Scientist: A histidine, lying on a strand among hydrophobic side chains, marks this site on a PTS EIIA type-2 domain-containing protein from Gammaproteobacteria.

The target sequence is: MSDPTELGLHHFQALCGEALLSKKRIFERAAEVMGIALDLQSEPIYRALLAREKLGSTAIGEGVAIPHCRINHLSEAAGCLVSLKEPIDYGSTDGSEVDIIFVLLVPEQATQDHLNLLAGLARVFSESETRAKVRSANSAGQLTNLFITGAAP

The starting nanobody is: EVQLVESGGRLVRTGGSLRLSCAASGFTSSIILMGWFRQAPGKEREVVAAIVPKIGDTWHADSVKGRFTISRDNAKNTVYLQMNSLKPEDTAVYYCAAITKSSVNSGKYNYWGQGTQVTVSS

The two are predicted to dock like this:
């Protein structure tokens, strides 16, 4: 069983139970939150996420998507987990809607370690137990505790 | 419980092209990352390219960027390496490798093919 905290993310944000109705709104919201947390401009983050998604959907099935992009001036990978109140049409490969979105930002200088992190996220969210914990969470703190060891509630 | 079989290695001329295939069998649903490695005589094995099959994201080493392209066909459980503009320094045994569930956090590939020889002549 994959333990999400073993992914080693040091920068993590969570948005729980969001009423976001489109892929673009999700990317905008995540870019705003991550931009503030990382002291980066949100617009380049938003544009990069949208650009990557246009190359092909990042949905992995079972209601999960992992939109991601490379970002200048980022020193470490950063994540933002978004759970939705209602699933949305995302172009999922299994035909299902998406209600769990993990936004991953990686430094511009891509290494194999960053691809390993993306693969690890895909593996973690392929497990039904992980998806159930996300869907049952009632706060950003509960979501954060899934991915960051010792995170404050 | 995963088996990987490479094919397609052969002799080609400088500037030529070649496509390698890696067919996966067994518990292929456990594969989370696949890669191509190469080992030239007297050199350490090096990673050439990698792919996350579920999403299609790829990485290529600087030495092959723009010339080699990793790709996948999930319906066939097969990963490819398209090699263009081949140079004599690309001569090596090419290995397909996979990371499964518990190995992902270590970055350690735990399944390997037998290798296929690529030789690039002047």
């Amino acid at each position: 069983m994959s333990d999400p905290t073993e992914l080693g993310l040091h920068h993590f944000q969570a948005l729980c139970g969001e009423a976001l109705l489109s892929k673009k709104r999700i990317f905008e919201r995540a870019a705003e939150v991550m931009g503030i947390a990382l002291d980066l401009q949100s617009e380049p983050i938003y544009r990069a996420l949208l650009a990557r998604e246009k190359l092909g959907s990042t949905a992995i099935g079972e209601g999960v998507a992992i939109p991601h992009c490379r970002i200048n001036h980022l020193s470490e990978a950063a994540g933002c987990l978004v759970s939705l109140k209602e699933p949305i049409d995302y172009g999922s490969t299994d035909g299902s809607e998406v209600d769990i979105i993990f936004v991953l930002l990686v430094p511009e200088q891509a290494t194999q370690d960053h691809l390993n992190l993306l693969a690890g996220l895909a593996r973690v969210f392929s497990e039904s137990e992980t998806r159930a914990k996300v869907r049952s969470a009632n706060s950003a703190g509960q979501l954060t505790n899934l991915f960051i060891t010792g995170a404050a509630p | 419980e995963v088996q990987l079989v490479e094919s397609g290695g052969r002799l080609v001329r400088t500037g030529g092209s070649l496509r390698l295939s890696c067919a996966a069998s067994g518990f292929t649903s456990s594969i989370i990352l696949m890669g191509w490695f190469r080992q030239a005589p007297g050199k350490e094995r090096e990673v050439v390219a990698a792919i996350v099959p579920k999403i299609g994201d790829t990485w290529h080493a600087d030495s092959v960027k723009g010339r080699f392209t990793i790709s996948r066909d999930n319906a066939k459980n097969t990963v490819y390496l398209q090699m263009n503009s081949l140079k004599p320094e690309d001569t090596a045994v090419y290995y397909c490798a996979a990371i499964t569930k518990s190995s992902v956090n270590s970055g350690k590939y735990n399944y390997w093919g037998q290798g296929t020889q690529v030789t690039v002549s002047s």

Colleague: All structures and outcomes here are computed, not measured. Numbering runs sequentially along each chain, without an antibody scheme. That histidine is the target's His68, and it faces the binder's CDR2 loop.

Scientist: What does I55F, in CDR2, do to affinity?

Colleague: It raises predicted affinity, making this mutant the current lead. Phenylalanine keeps isoleucine's contacts with target Thr58, Ile60 and Leu118 and adds His68 and Ala122. The broader ring probably covers this largely nonpolar patch more fully.

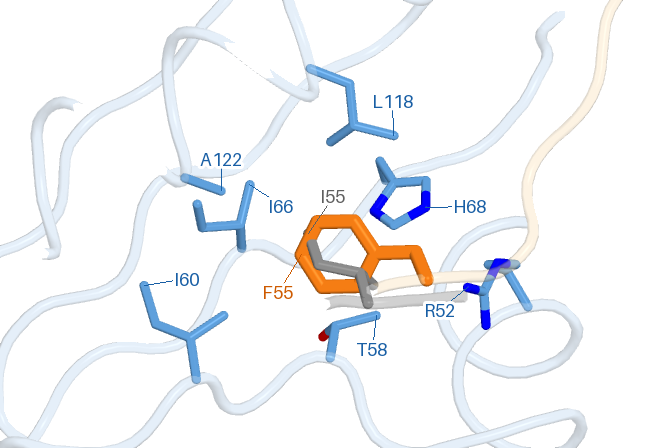
I55F near target Ile60, His68, Leu118 and Ala122, with the old side chain gray, the new one orange and target residues blue. These views use one predicted model apiece and draw its polar contacts as dashes; the description keeps to bonds found in a majority of the models.

Scientist: Would you expect V52F, in the same loop, to help engagement?

Colleague: No, it should hinder it greatly. Binder Val52 rests against target Leu115 and Ala119, whereas phenylalanine trades Leu115 for Leu118, which binder Asp57 stops touching. The ring may be too bulky here.

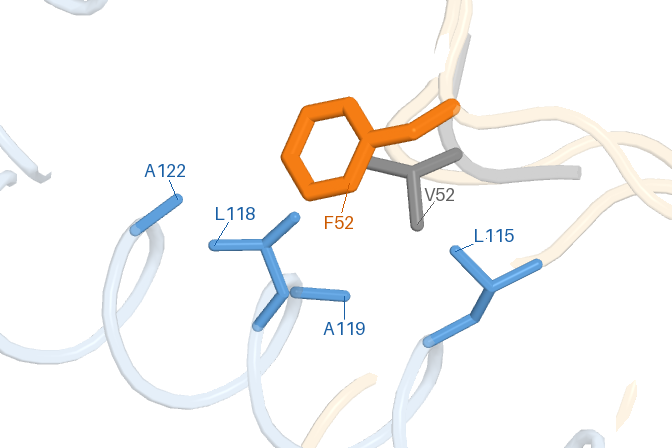
V52F beside target Leu115, Leu118 and Ala119.

Scientist: What does K54N+G107A+Y109F, spanning CDR2 and CDR3, do to the interaction?

Colleague: It loosens the modelled interaction. Asn54 only grazes target Ile60, which lysine lay against, and Phe109 lacks the hydroxyl for tyrosine's hydrogen bond to target Gln112. Position 107 stays marginal. Either loss could matter.

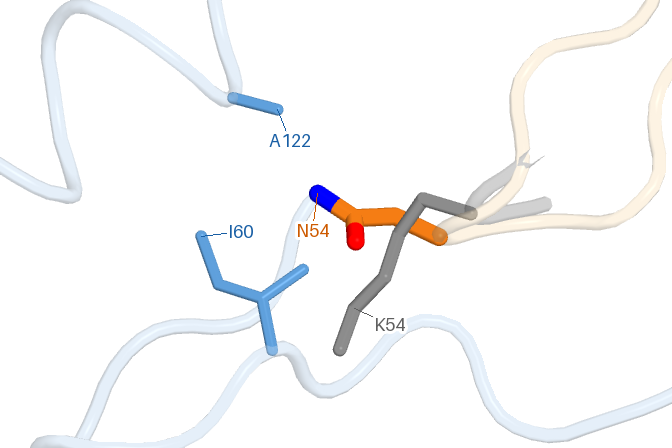
K54N with target Ile60 and Ala122.

Scientist: Briefly, D57N+W59L in CDR2, and binding?

Colleague: Predicted binding suffers. Neutral Asn57 keeps the hydrogen bond to target His68 but loses the salt bridge to target Arg52. Leu59 meets target Thr111, Gln112 and Leu115 as tryptophan does, though with a smaller side chain. Lost charge or lost surface may be responsible.

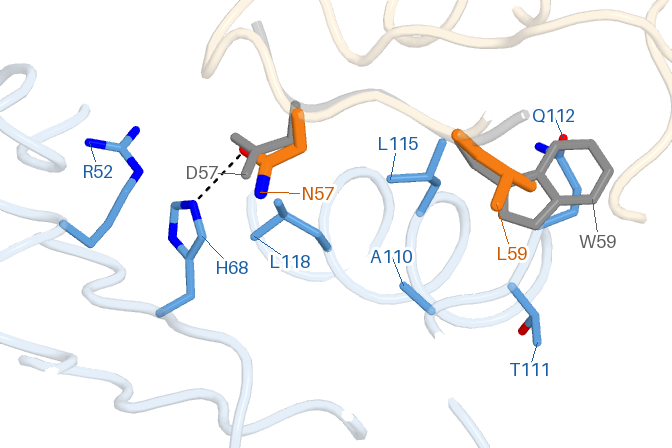
D57N+W59L among target Arg52, His68, Thr111, Gln112 and Leu115.

Scientist: Does V52A+D57S+G107R gain or lose affinity against the current lead?

Colleague: It is predicted to lose a great deal. It trims the valine touching target Leu115 and Ala119, removes the salt-bridging aspartate, and puts a large cation in CDR3. No reliable arrangement emerges, so contacts cannot assign blame.

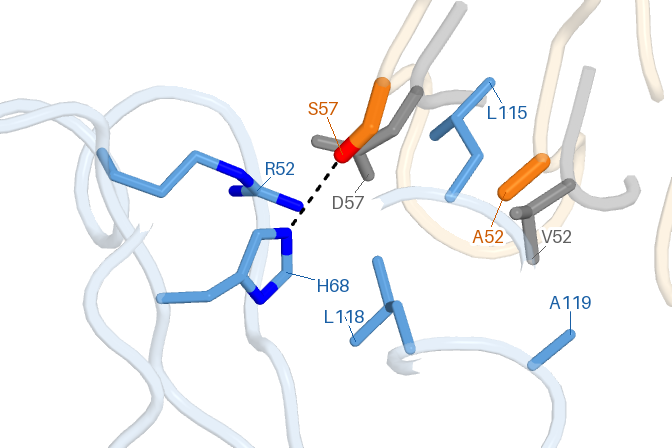
V52A+D57S with target Arg52, His68, Leu115 and Ala119.

Scientist: What does D57L alone do to affinity?

Colleague: It sharply lowers computed affinity. Leucine touches target Leu115 and Leu118 but forfeits the Arg52 salt bridge and His68 hydrogen bond. Its packing seems too modest to repay those losses.

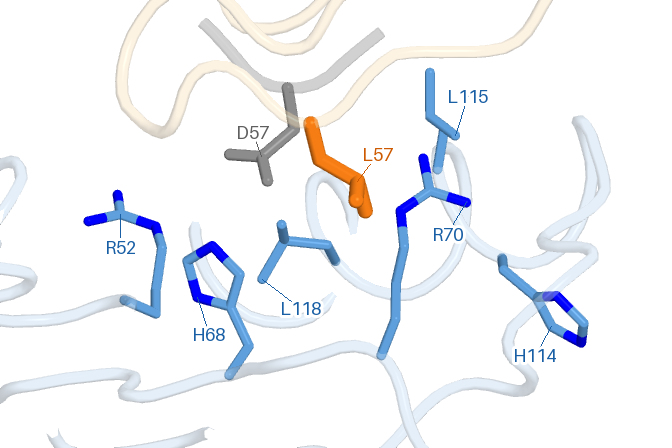
D57L near target Arg52, His68, Leu115 and Leu118.

Scientist: Would you expect F55L+D57F+K101E to help?

Colleague: Yes, it should, and it becomes the current lead. Phe57 also gives up aspartate's polar bonds, but spreads across target His68, Arg70, Val106, Leu115 and Leu118. Leu55 exchanges target Ala122 for Ile66 and gains a backbone hydrogen bond to Arg52. In CDR3, position 101 switches from target Arg123 to a hydrogen bond with Ser126. Broad aromatic packing plausibly replaces the salt bridge, though no mutant isolates it.

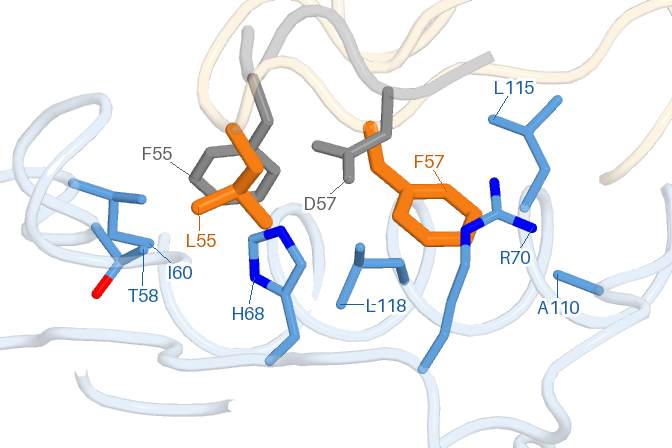
F55L+D57F among target Ile60, His68, Arg70, Leu115 and Leu118.

Scientist: Tell me what L33I+N105F does to the interaction.

Colleague: It tightens the predicted interaction, and both mutations carry forward. In CDR1, Ile33 adds target Asn116 to leucine's contacts with Leu115 and Ala119. In CDR3, Asn105 has no consistent partner, while Phe105 reaches target Glu6, Leu7 and Arg123. The wider footprint probably helps.

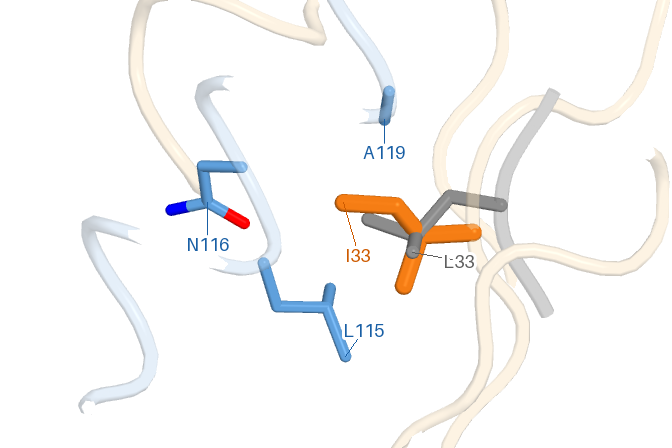
L33I beside target Leu115, Asn116 and Ala119.

Scientist: And A50P+L55I+E101D, in brief?

Colleague: It badly impairs modelled binding. Ile55 gains target Ala122 but loses Thr58 and Ile60. Asp101 lacks the backbone hydrogen bond to target Arg123 that Glu101 makes in the current lead. Pro50 still touches target Leu115, although proline might strain the start of CDR2.

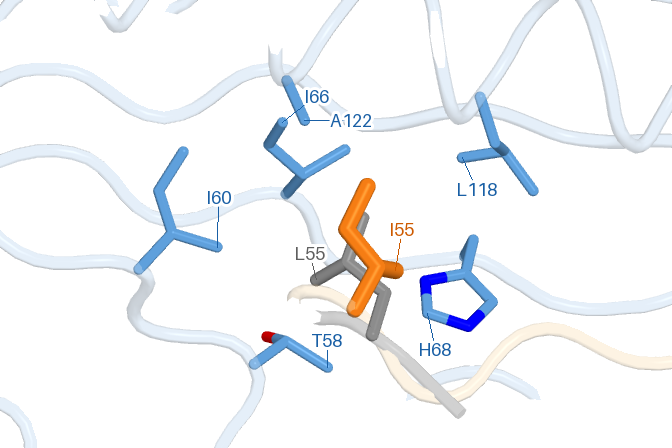
L55I with target Thr58, Ile60, Ile66 and Ala122.

Scientist: Does I32L+L55F+E101K gain or lose affinity?

Colleague: It gains predicted affinity and takes over as the current lead. In CDR1, position 32 shifts from target Ala119 to Arg123. Phe55 and Lys101 keep their predecessors' partners, while binder Lys54 picks up target Ile60 and binder Phe105 adds target Val124. The contacts don't single out a cause.

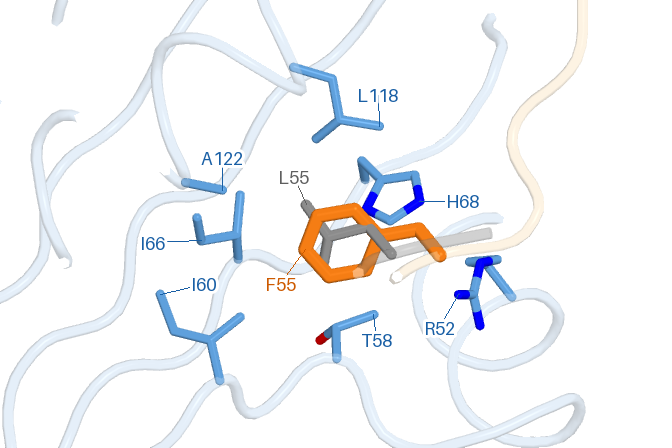
L55F among target Arg52, Ile60, Ile66, His68 and Leu118.

Scientist: How does W59Q affect affinity?

Colleague: Computed affinity falls, so tryptophan stays. Glutamine keeps target Thr111 and swaps Gln112 for Leu115, while binder Tyr109 gains a hydrogen bond to Gln112. That apparently cannot replace the broad indole surface.

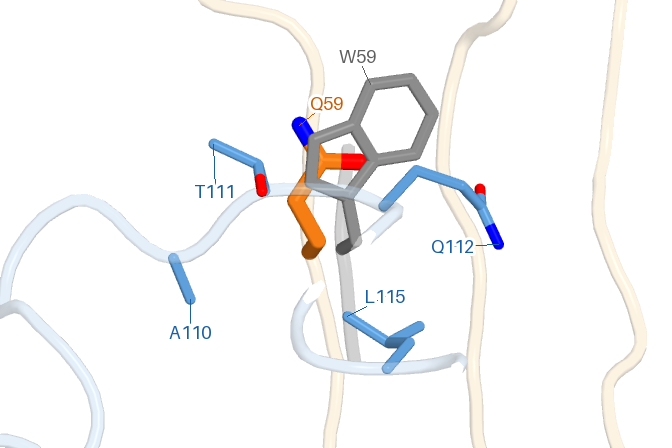
W59Q beside target Thr111, Gln112 and Leu115.

Scientist: Should I33L+F55L+F57W help engagement?

Colleague: No, it is expected to hinder it severely. Leu33 loses target Asn116 and Ala119, Leu55 loses target Ile66, and Trp57 trades target Ala110 for His68. Both leucines appear in an earlier lead, which casts suspicion on tryptophan's bulk without proving it responsible.

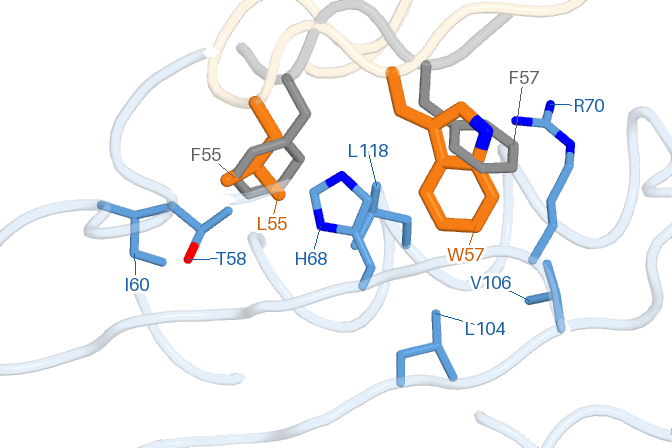
F55L+F57W near target Ile60, His68, Arg70, Val106 and Leu118.

Scientist: What happens to the interaction with A50F+V52A+F55V?

Colleague: It is predicted to loosen drastically, with no dependable placement of the binder. In the current lead, Ala50 and Val52 both touch target Leu115. Enlarging one may crowd that spot, while shrinking the other and removing the Phe55 ring may leave gaps.

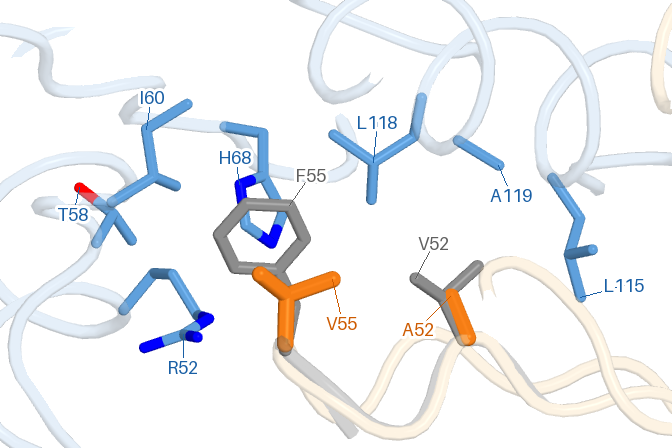
V52A+F55V laid onto the current lead's pose, with target Ile60, His68, Leu115 and Leu118.

Scientist: Briefly, A50W+K54W and binding?

Colleague: Modelled binding is much poorer, and the complex is too uncertain to read. Large rings replace the alanine against target Leu115 and the lysine against target Ile60, so crowding is a reasonable guess.

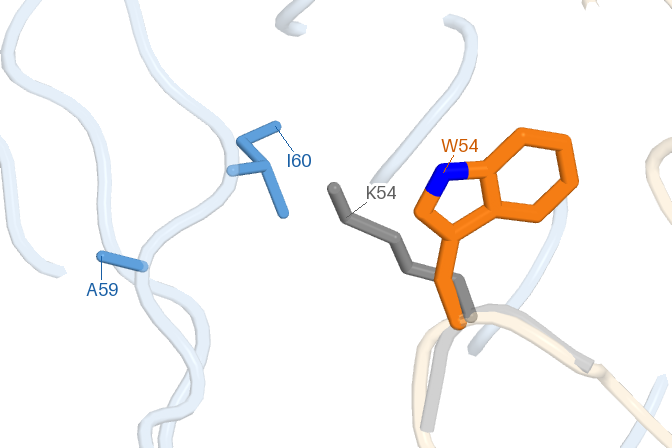
K54W laid onto the current lead's pose, beside target Ala59 and Ile60.

Scientist: Does F105R gain or lose affinity against the current lead?

Colleague: It loses predicted affinity. Arginine forms a salt bridge with target Glu6 but abandons the ring's packing against Ser2, Glu6, Leu7, Gly120, Arg123 and Val124. A charge pair seems worth less here than that coverage.

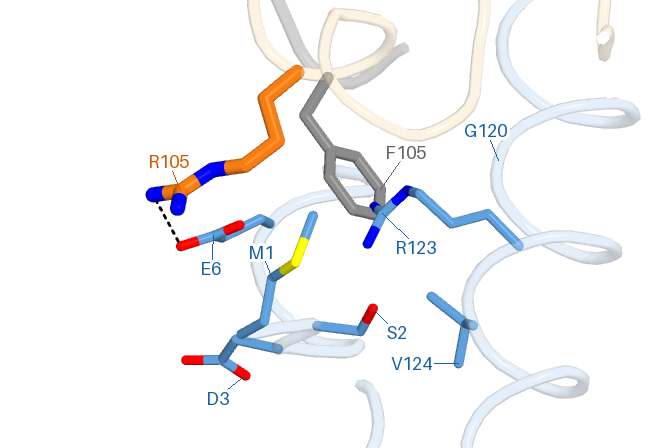
F105R with target Ser2, Glu6, Gly120, Arg123 and Val124.

Scientist: Which design ranks highest overall?

Colleague: The current lead, predicted to bind far better than the start. It differs from the start by I32L+L33I+I55F+D57F+N105F.

Its sequence is: EVQLVESGGRLVRTGGSLRLSCAASGFTSSILIMGWFRQAPGKEREVVAAIVPKFGFTWHADSVKGRFTISRDNAKNTVYLQMNSLKPEDTAVYYCAAITKSSVFSGKYNYWGQGTQVTVSS

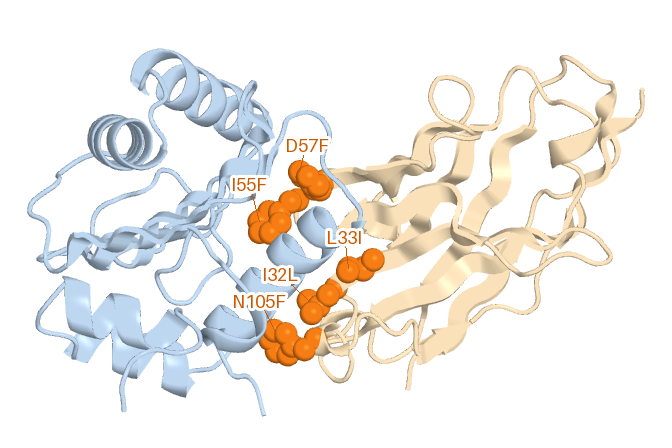
The final complex, with the target pale blue, the binder pale orange and side chains that differ from the start as orange spheres.

Scientist: So what does this target want from a binder?

Colleague: The predictions favor broad hydrophobic packing, centered on CDR2. Binder Phe55 covers target Ile60, Ile66, His68 and Leu118, with leucine also workable in some combinations. Binder Phe57 spans target Arg70, Val106 and Leu115, and binder Trp59 meets target Thr111 and Gln112. From the other loops, Ile33 lies along the target's Leu115 helix, while Leu32, Lys101 and Phe105 gather around target Arg123.

They also favor keeping binder Ala50 and Val52 small, although position 50 only changes alongside other mutations. They disfavor a ring at 52, leucine and possibly tryptophan at 57, and polar replacements for the rings at 59 and 105, even one that offers a salt bridge.